Scientist: The target is inosine monophosphate dehydrogenase from Cellvibrionales, possibly just one domain: MLGSVDIKDHMAKNPVTISPDAPLSDAVSSILRHKISGLCVVDNNKKLLGVLSELDCLKGFMAATYNSASIGNVSDYMTTEVDVVDVHENIINVANDMMSKSQRRRPVIQDGKLIGQISCRQLLYAVEEFSSNASYA

The starting minibinder is: MKKPKFSKREIKLFLRLVRYVKKNPDSDDPYSDYSEEELDKALKDAEKILKSYEDFGDFFDFDDED

Predicted starting complex, target first:
């Protein structure tokens, strides 16, 4: 079968995640340990609740300072309006949508659950493979 | 406004984050859509705050083994 157009065949399967209830400091530790710029925020059922970037972490630190408050939890600072890829979406359409929005990475969702992540680099590689195989039009 | 009391661990951790972000401006594509200008401003603001805690000296006192 033509599995080469399947999102699952091109996605990274182990996105770094964190609980919304975790302290923000745990998110910072995870970013530093994994050498990444952001995390997927999931509940106990792997439902995606948001994403948390290094910028969100810096803003959280500054907000705590400005408000004379303790540093809060991941859910206090995460971004909840997240564009995602459903695992069944067409790779070409996903690539076009991500490029039109200048987005370089998206969480991949199946049945409401986070299963992976996909990058522009991975999509570009997949589109190149598909175009080469489909040149017989 | 009163300066909040962050733990030594918190200050050290966010200092490491500032340094990491400055050294890796293109590390990993972010999931969220933010500009380099937004990040640069946040880095500068956070760095100012963190340096004020360094000037106290005592937030590095006894747990600096990591």
């Amino acid at each position: 079968m033509l599995g080469s157009v399947d999102i699952k065949d091109h996605m990274a399967k182990n996105p770094v995640t964190i609980s919304p209830d975790a302290p923000l400091s745990d998110a910072v530790s995870s970013i530093l340990r994994h050498k990444i710029s952001g995390l997927c925020v999931v509940d106990n059922n792997k439902k995606l609740l948001g994403v948390l970037s290094e910028l969100d972490c810096l803003k959280g630190f500054m907000a705590a300072t400005y408000n004379s408050a303790s540093i809060g939890n991941v859910s206090d600072y995460m971004t909840t309006e997240v564009d995602v890829v459903d695992v069944h979406e067409n790779i070409i359409n996903v690539a076009n949508d991500m490029m039109s929005k200048s987005q370089r990475r998206r969480p991949v969702i199946q049945d409401g659950k986070l299963i992976g992540q996909i990058s522009c680099r991975q999509l570009l590689y997949a589109v190149e493979e598909f175009s080469s195989n489909a040149s017989y039009a | 406004m009163k300066k909040p009391k962050f733990s030594k661990r918190e200050i050290k951790l966010f200092l490491r984050l500032v340094r990491y972000v400055k050294k890796n401006p293109d590390s990993d594509d972010p999931y969220s859509d933010y500009s380099e200008e937004e990040l640069d401003k946040a880095l500068k603001d956070a760095e100012k705050i963190l340096k004020s805690y360094e000037d106290f000296g005592d937030f590095f006192d006894f747990d600096d083994e990591d």

Where do they meet?

Colleague: Two binder helices cover a hydrophobic patch that includes target Val28, Leu58, Phe61 and Met62. The loop between them reaches the target's strands around Arg105, while the binder's N-terminal loop lies beside target Thr65 and Ile71. All structures and changes in binding here are computed, with no confirmation by measurement.

Scientist: What happens with Glu10→Met/Tyr34→Leu in the binder?

Colleague: Predicted affinity falls sharply. Originally, Glu10 in the first helix touches target Ile71, and Tyr34 in the connecting loop rests against target Ser53 and Leu55. The mutant cannot be placed reliably, so its contacts offer no explanation.

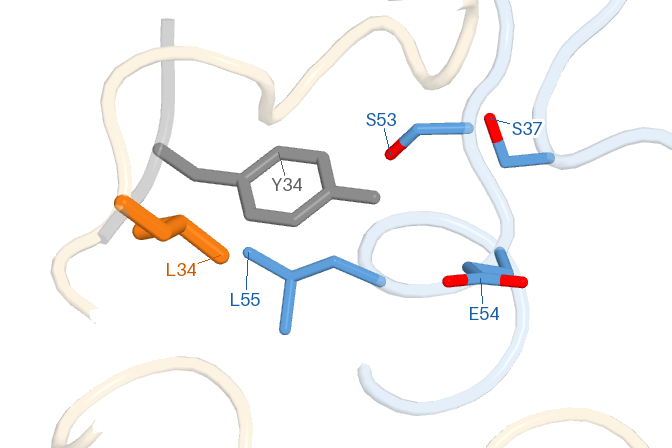
Tyr34→Leu, overlaid on the earlier pose near target Ser53 and Leu55, with the old side chain gray, the new one orange and target residues blue. Each close-up shows one of several predicted models, with close polar atoms joined by dashes; the discussion ignores those that don't recur across predictions.

Scientist: And Phe6→Tyr?

Colleague: It is predicted to be tolerated, without gain. The ring stays against target Phe61 and Ile71 and, now bearing a hydroxyl, hydrogen-bonds to target Thr65 and the Ala69 backbone. Binder Ala42 and Asp45 lose their packing, perhaps offsetting this. The starting design remains the running best.

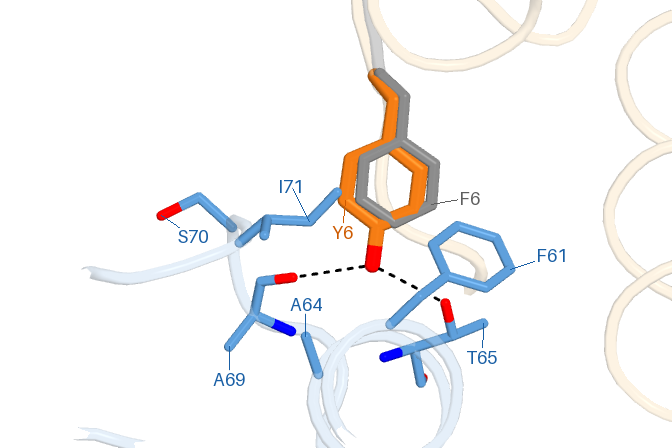
Phe6→Tyr beside target Phe61, Thr65, Ala69 and Ile71.

Scientist: What about Ala46→Val, in the second helix?

Colleague: Predicted affinity rises. Alanine reaches only target Met62, whereas valine also meets Leu58 and Phe61. Its extra methyl groups probably fill spare room on this hydrophobic surface. This mutant becomes the running best.

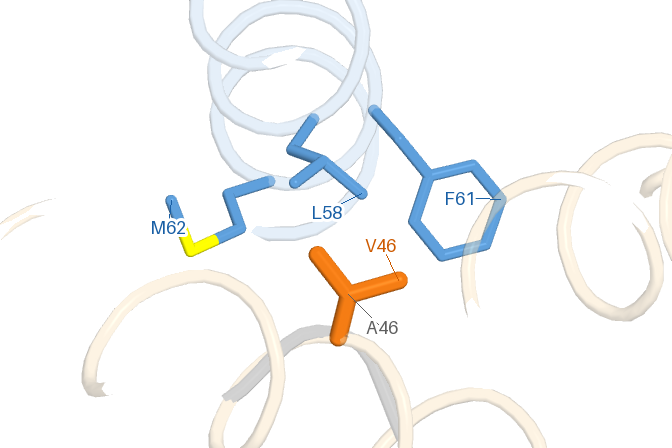
Ala46→Val beside target Leu58, Phe61 and Met62.

Scientist: How does Phe6→Arg/Asp29→Phe compare with that?

Colleague: Predicted affinity holds level, so neither mutation is kept. Arg6 gives up packing on target Phe61 and Ala64 but hydrogen-bonds to Thr65 and the Ala69 backbone. In the connecting loop, Asp29 only grazes the target, while Phe29 lies against target Ser37, Gly38, Leu39 and Val51. Gains and losses may cancel.

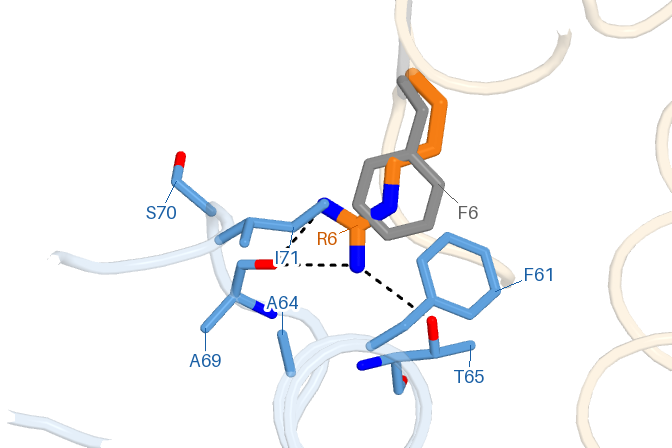
Phe6→Arg near target Phe61, Thr65, Ala69 and Ile71.

Scientist: What does Ala42→Gly do?

Colleague: It is predicted to be severely damaging. Alanine's methyl group sits against target Leu58, while glycine merely brushes target Met62. Losing that packing probably hurts, and glycine's flexibility may also destabilize the second helix.

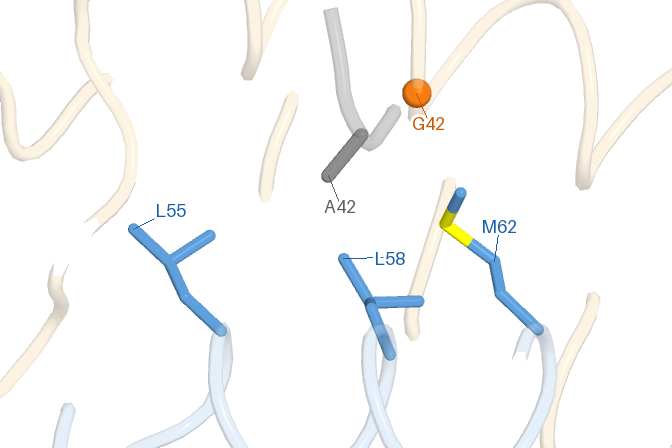
Ala42→Gly near target Leu55, Leu58 and Met62.

Scientist: And Leu13→Val/Tyr20→Trp, in the first helix?

Colleague: Predicted affinity falls. Val13 retains leucine's contacts with target Ser25 and Val28 and adds Ser29. Trp20 loses tyrosine's hydrogen bonds to the backbone of target Lys35 and Ile36, along with packing on Ile31 and Ile36. That makes the tryptophan the likelier cause, though neither mutation is tested alone.

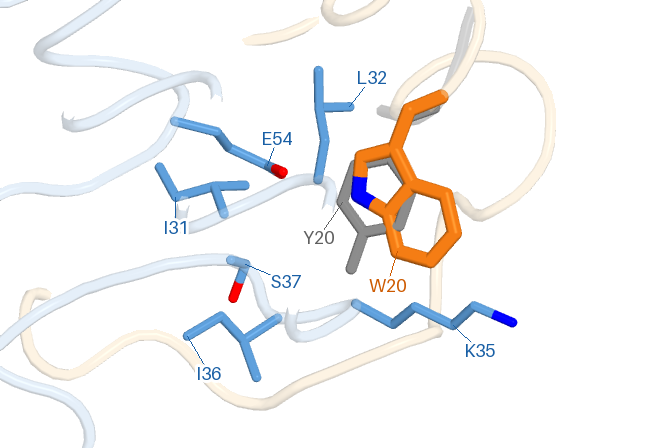
Tyr20→Trp beside target Ile31, Leu32, Lys35 and Ile36.

Scientist: What about Pro4→Gly/Pro30→Leu?

Colleague: The pair is predicted to be advantageous and joins Val46 in the running best. Gly4 largely lets go of target Thr65 and Ser68, but binder Lys5 gains a backbone hydrogen bond with target Ala69, and binder Lys2 reaches target Tyr66. Where Pro30 leans on target Arg105, Leu30 bonds to it backbone to backbone. Proline restricts the chain and lacks an amide hydrogen, so replacing it may let both loops settle better. Neither mutation can be credited alone.

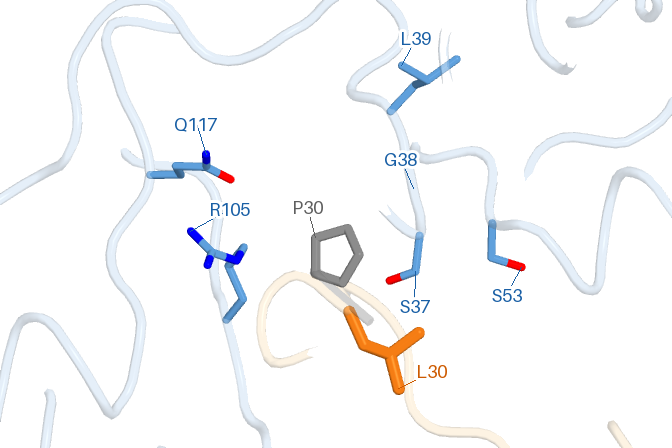
Pro30→Leu near target Ser37, Leu39 and Arg105.

Scientist: How does Lys12→Leu/Leu17→Phe fare?

Colleague: Predicted affinity hardly moves, and the running best stands. Position 12 has no stable target contact either way. Phe17 keeps leucine's partners, target Val28 and Leu58, and adds Ile31, Leu32, Glu54 and Cys57. Losses elsewhere, including a salt bridge from binder Glu38 to target Lys59, may balance the wider packing.

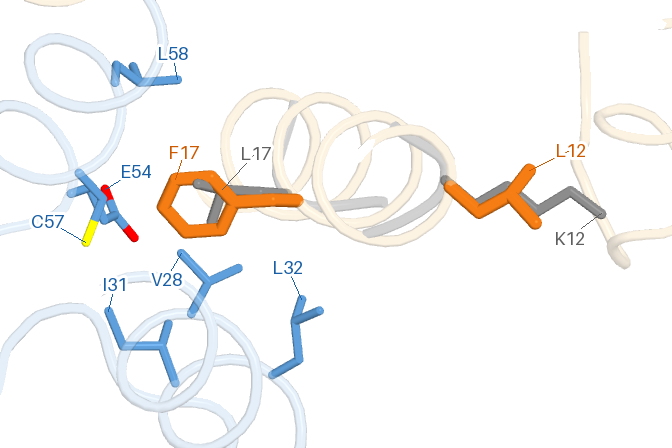
Lys12→Leu/Leu17→Phe, shown with target Val28, Ile31, Leu32 and Leu58.

Scientist: And Lys5→Asn/Phe6→Tyr?

Colleague: This mutant is predicted to be tolerated but is not carried forward. Asn5 preserves the backbone bond to target Ala69 and adds a hydrogen bond to Ser70, while Tyr6 bonds to target Thr65 and the Phe61 backbone. These bonds may only repay the cost of taking polar groups out of water.

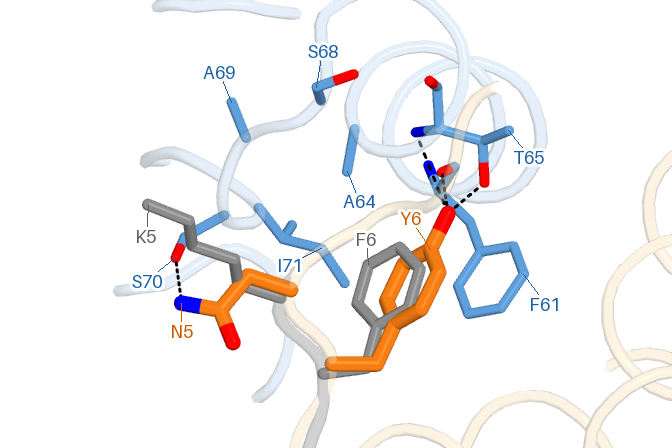
Lys5→Asn/Phe6→Tyr near target Phe61, Thr65, Ala69 and Ser70.

Scientist: What happens with Phe14→Leu?

Colleague: Predicted affinity falls steeply. From the first helix, Phe14 spans target Val28, Cys57, Phe61 and Ile71, of which leucine keeps only Phe61. Binder Lys2 and Lys5 also lose their respective contacts with target Tyr66 and Ala69. These losses may contribute, but they do not establish the cause.

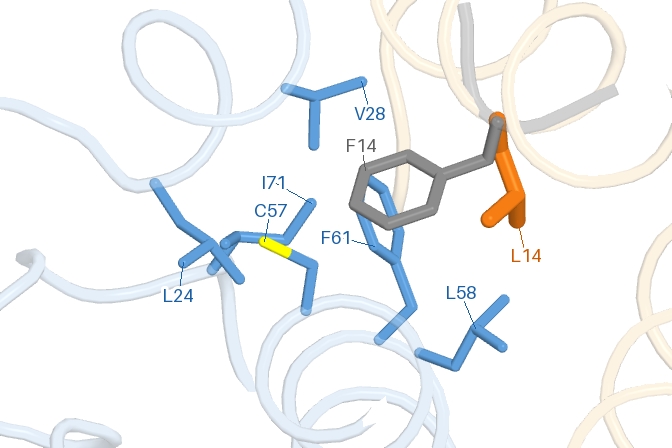
Phe14→Leu among target Val28, Cys57, Phe61 and Ile71.

Scientist: And with Ile11→Leu/Ile49→Arg?

Colleague: Together they are predicted to be highly damaging. Both isoleucines contact target Phe61, and Ile49 also meets target Met62 and Thr65. A charge may suit that largely hydrophobic patch poorly, but the mutant has no trustworthy pose and either mutation could be responsible.

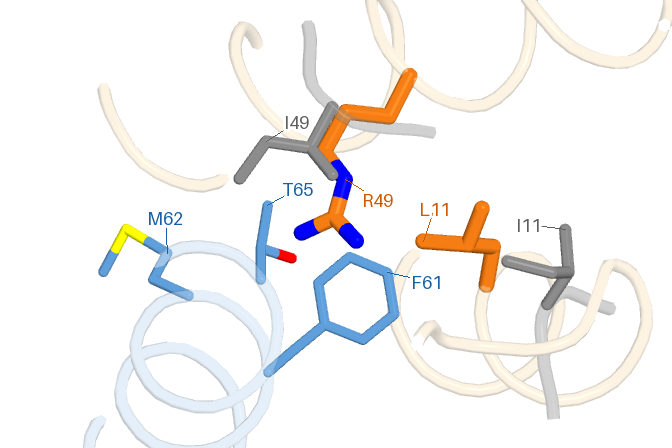
Ile11→Leu/Ile49→Arg, overlaid on the earlier pose beside target Phe61, Met62 and Thr65.

Scientist: What about Ser32→Gly?

Colleague: Predicted affinity is essentially unchanged, so serine stays. This loop residue skims target Val51 and Ser53, and glycine skims target Ser102 and Gln103 instead. There seems to be little interaction to lose.

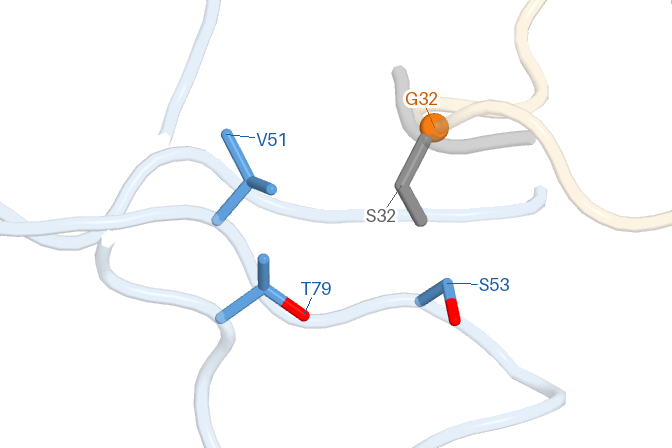
Ser32→Gly near target Val51, Ser53 and Thr79.

Scientist: How does Asp45→Glu do?

Colleague: It is predicted to be tolerated, leaving the running best as it is. The longer side chain keeps target Met62 and adds packing and a hydrogen bond with Tyr66. The contacts do not explain why that brings no gain.

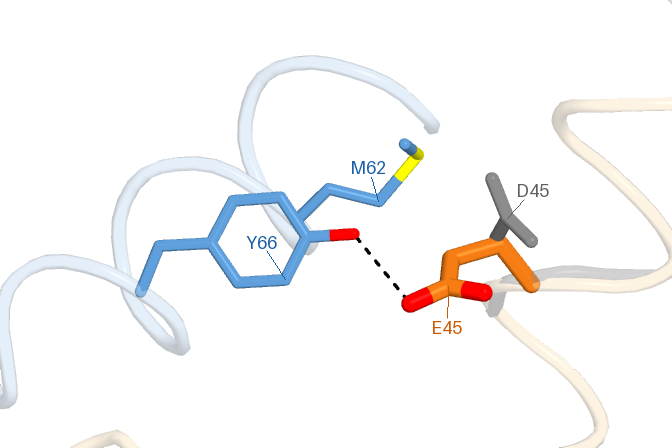
Asp45→Glu beside target Met62 and Tyr66.

Scientist: And Lys3→Tyr/Phe14→Ile?

Colleague: Predicted affinity stays about the same, and the pair is not adopted. Lys3 scarcely reaches the target, and Tyr3 makes no lasting contact. Ile14 keeps only target Phe61, just as Leu14 does, and the N-terminal loop again loses contacts. Lost ring packing alone therefore cannot explain the leucine result. Isoleucine's shape or Tyr3 might compensate, but the contacts do not show how.

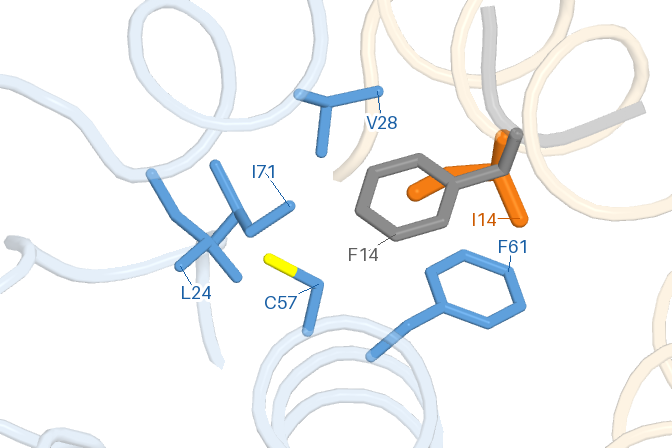
Phe14→Ile among target Val28, Cys57, Phe61 and Ile71.

Scientist: What does Asp29→Leu/Val46→Ile do?

Colleague: There is a large fall in predicted affinity. Leu29 loses aspartate's contact with target Arg105. Ile46 has the same partners as valine, yet binder Glu38 loses target Leu55 and Lys59, and binder Ala42 loses target Leu58. The extra bulk may displace the second helix, although the loop mutation could also contribute.

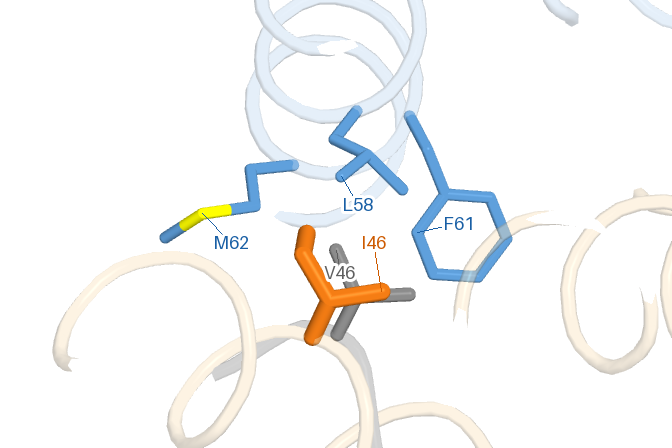
Val46→Ile beside target Leu58, Phe61 and Met62.

Scientist: And Tyr31→Leu?

Colleague: It is predicted to be tolerated, with no advantage, so tyrosine stays. Tyr31 lies broadly across the target's strands and hydrogen-bonds to target Gln117. Leucine loses that bond but keeps target Leu39, Val51, Arg105 and Pro107, which suggests this smaller packing surface is enough.

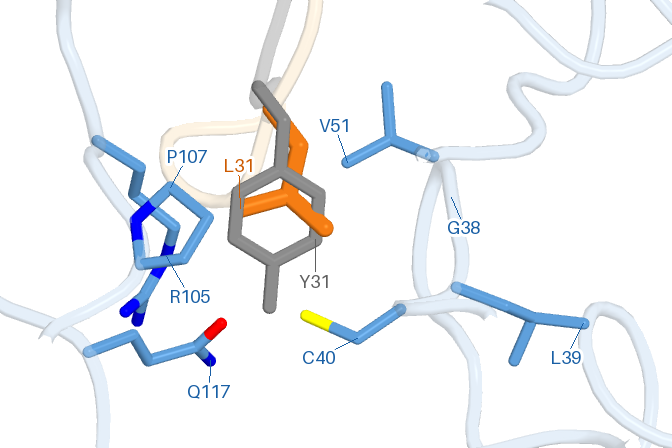
Tyr31→Leu against target Leu39, Val51, Arg105, Pro107 and Gln117.

Scientist: Which design is best overall?

Colleague: The one carrying Pro4→Gly/Pro30→Leu/Ala46→Val, with higher predicted affinity than the start and a confidently modelled interface: MKKGKFSKREIKLFLRLVRYVKKNPDSDDLYSDYSEEELDKALKDVEKILKSYEDFGDFFDFDDED

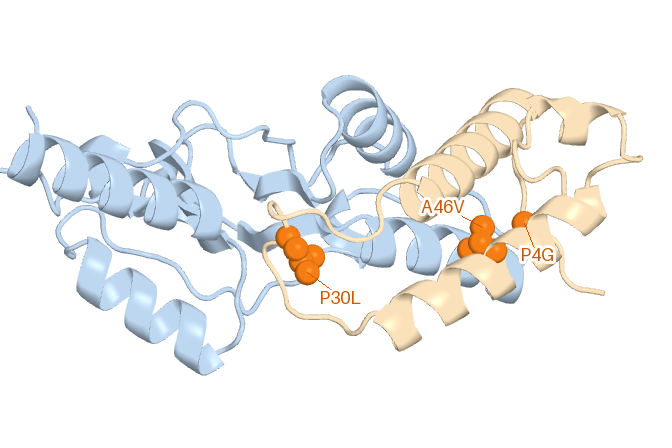
The final complex, with the target pale blue, the binder pale orange and side chains that differ from the start as orange spheres.

Scientist: So what does this target want from a binder?

Colleague: The predictions favor hydrophobic cover for target Val28, Leu58, Phe61 and Met62, supplied by binder residues including Phe6, Ile11, Phe14, Leu17, Ala42, Val46 and Ile49. Valine does better than alanine at 46, and phenylalanine is the safest choice at 14. They also favor replacing the prolines at 4 and 30 together, with loop backbones bonding to target Ala69 and Arg105. Binder position 6 accepts phenylalanine or tyrosine, and 31 accepts tyrosine or leucine.

They argue against Ala42→Gly and Phe14→Leu. On the weaker evidence of paired mutations, they support keeping Tyr20 and Tyr34, and avoiding isoleucine at 46 and arginine at 49. Extra side-chain hydrogen bonds do not by themselves promise higher predicted affinity.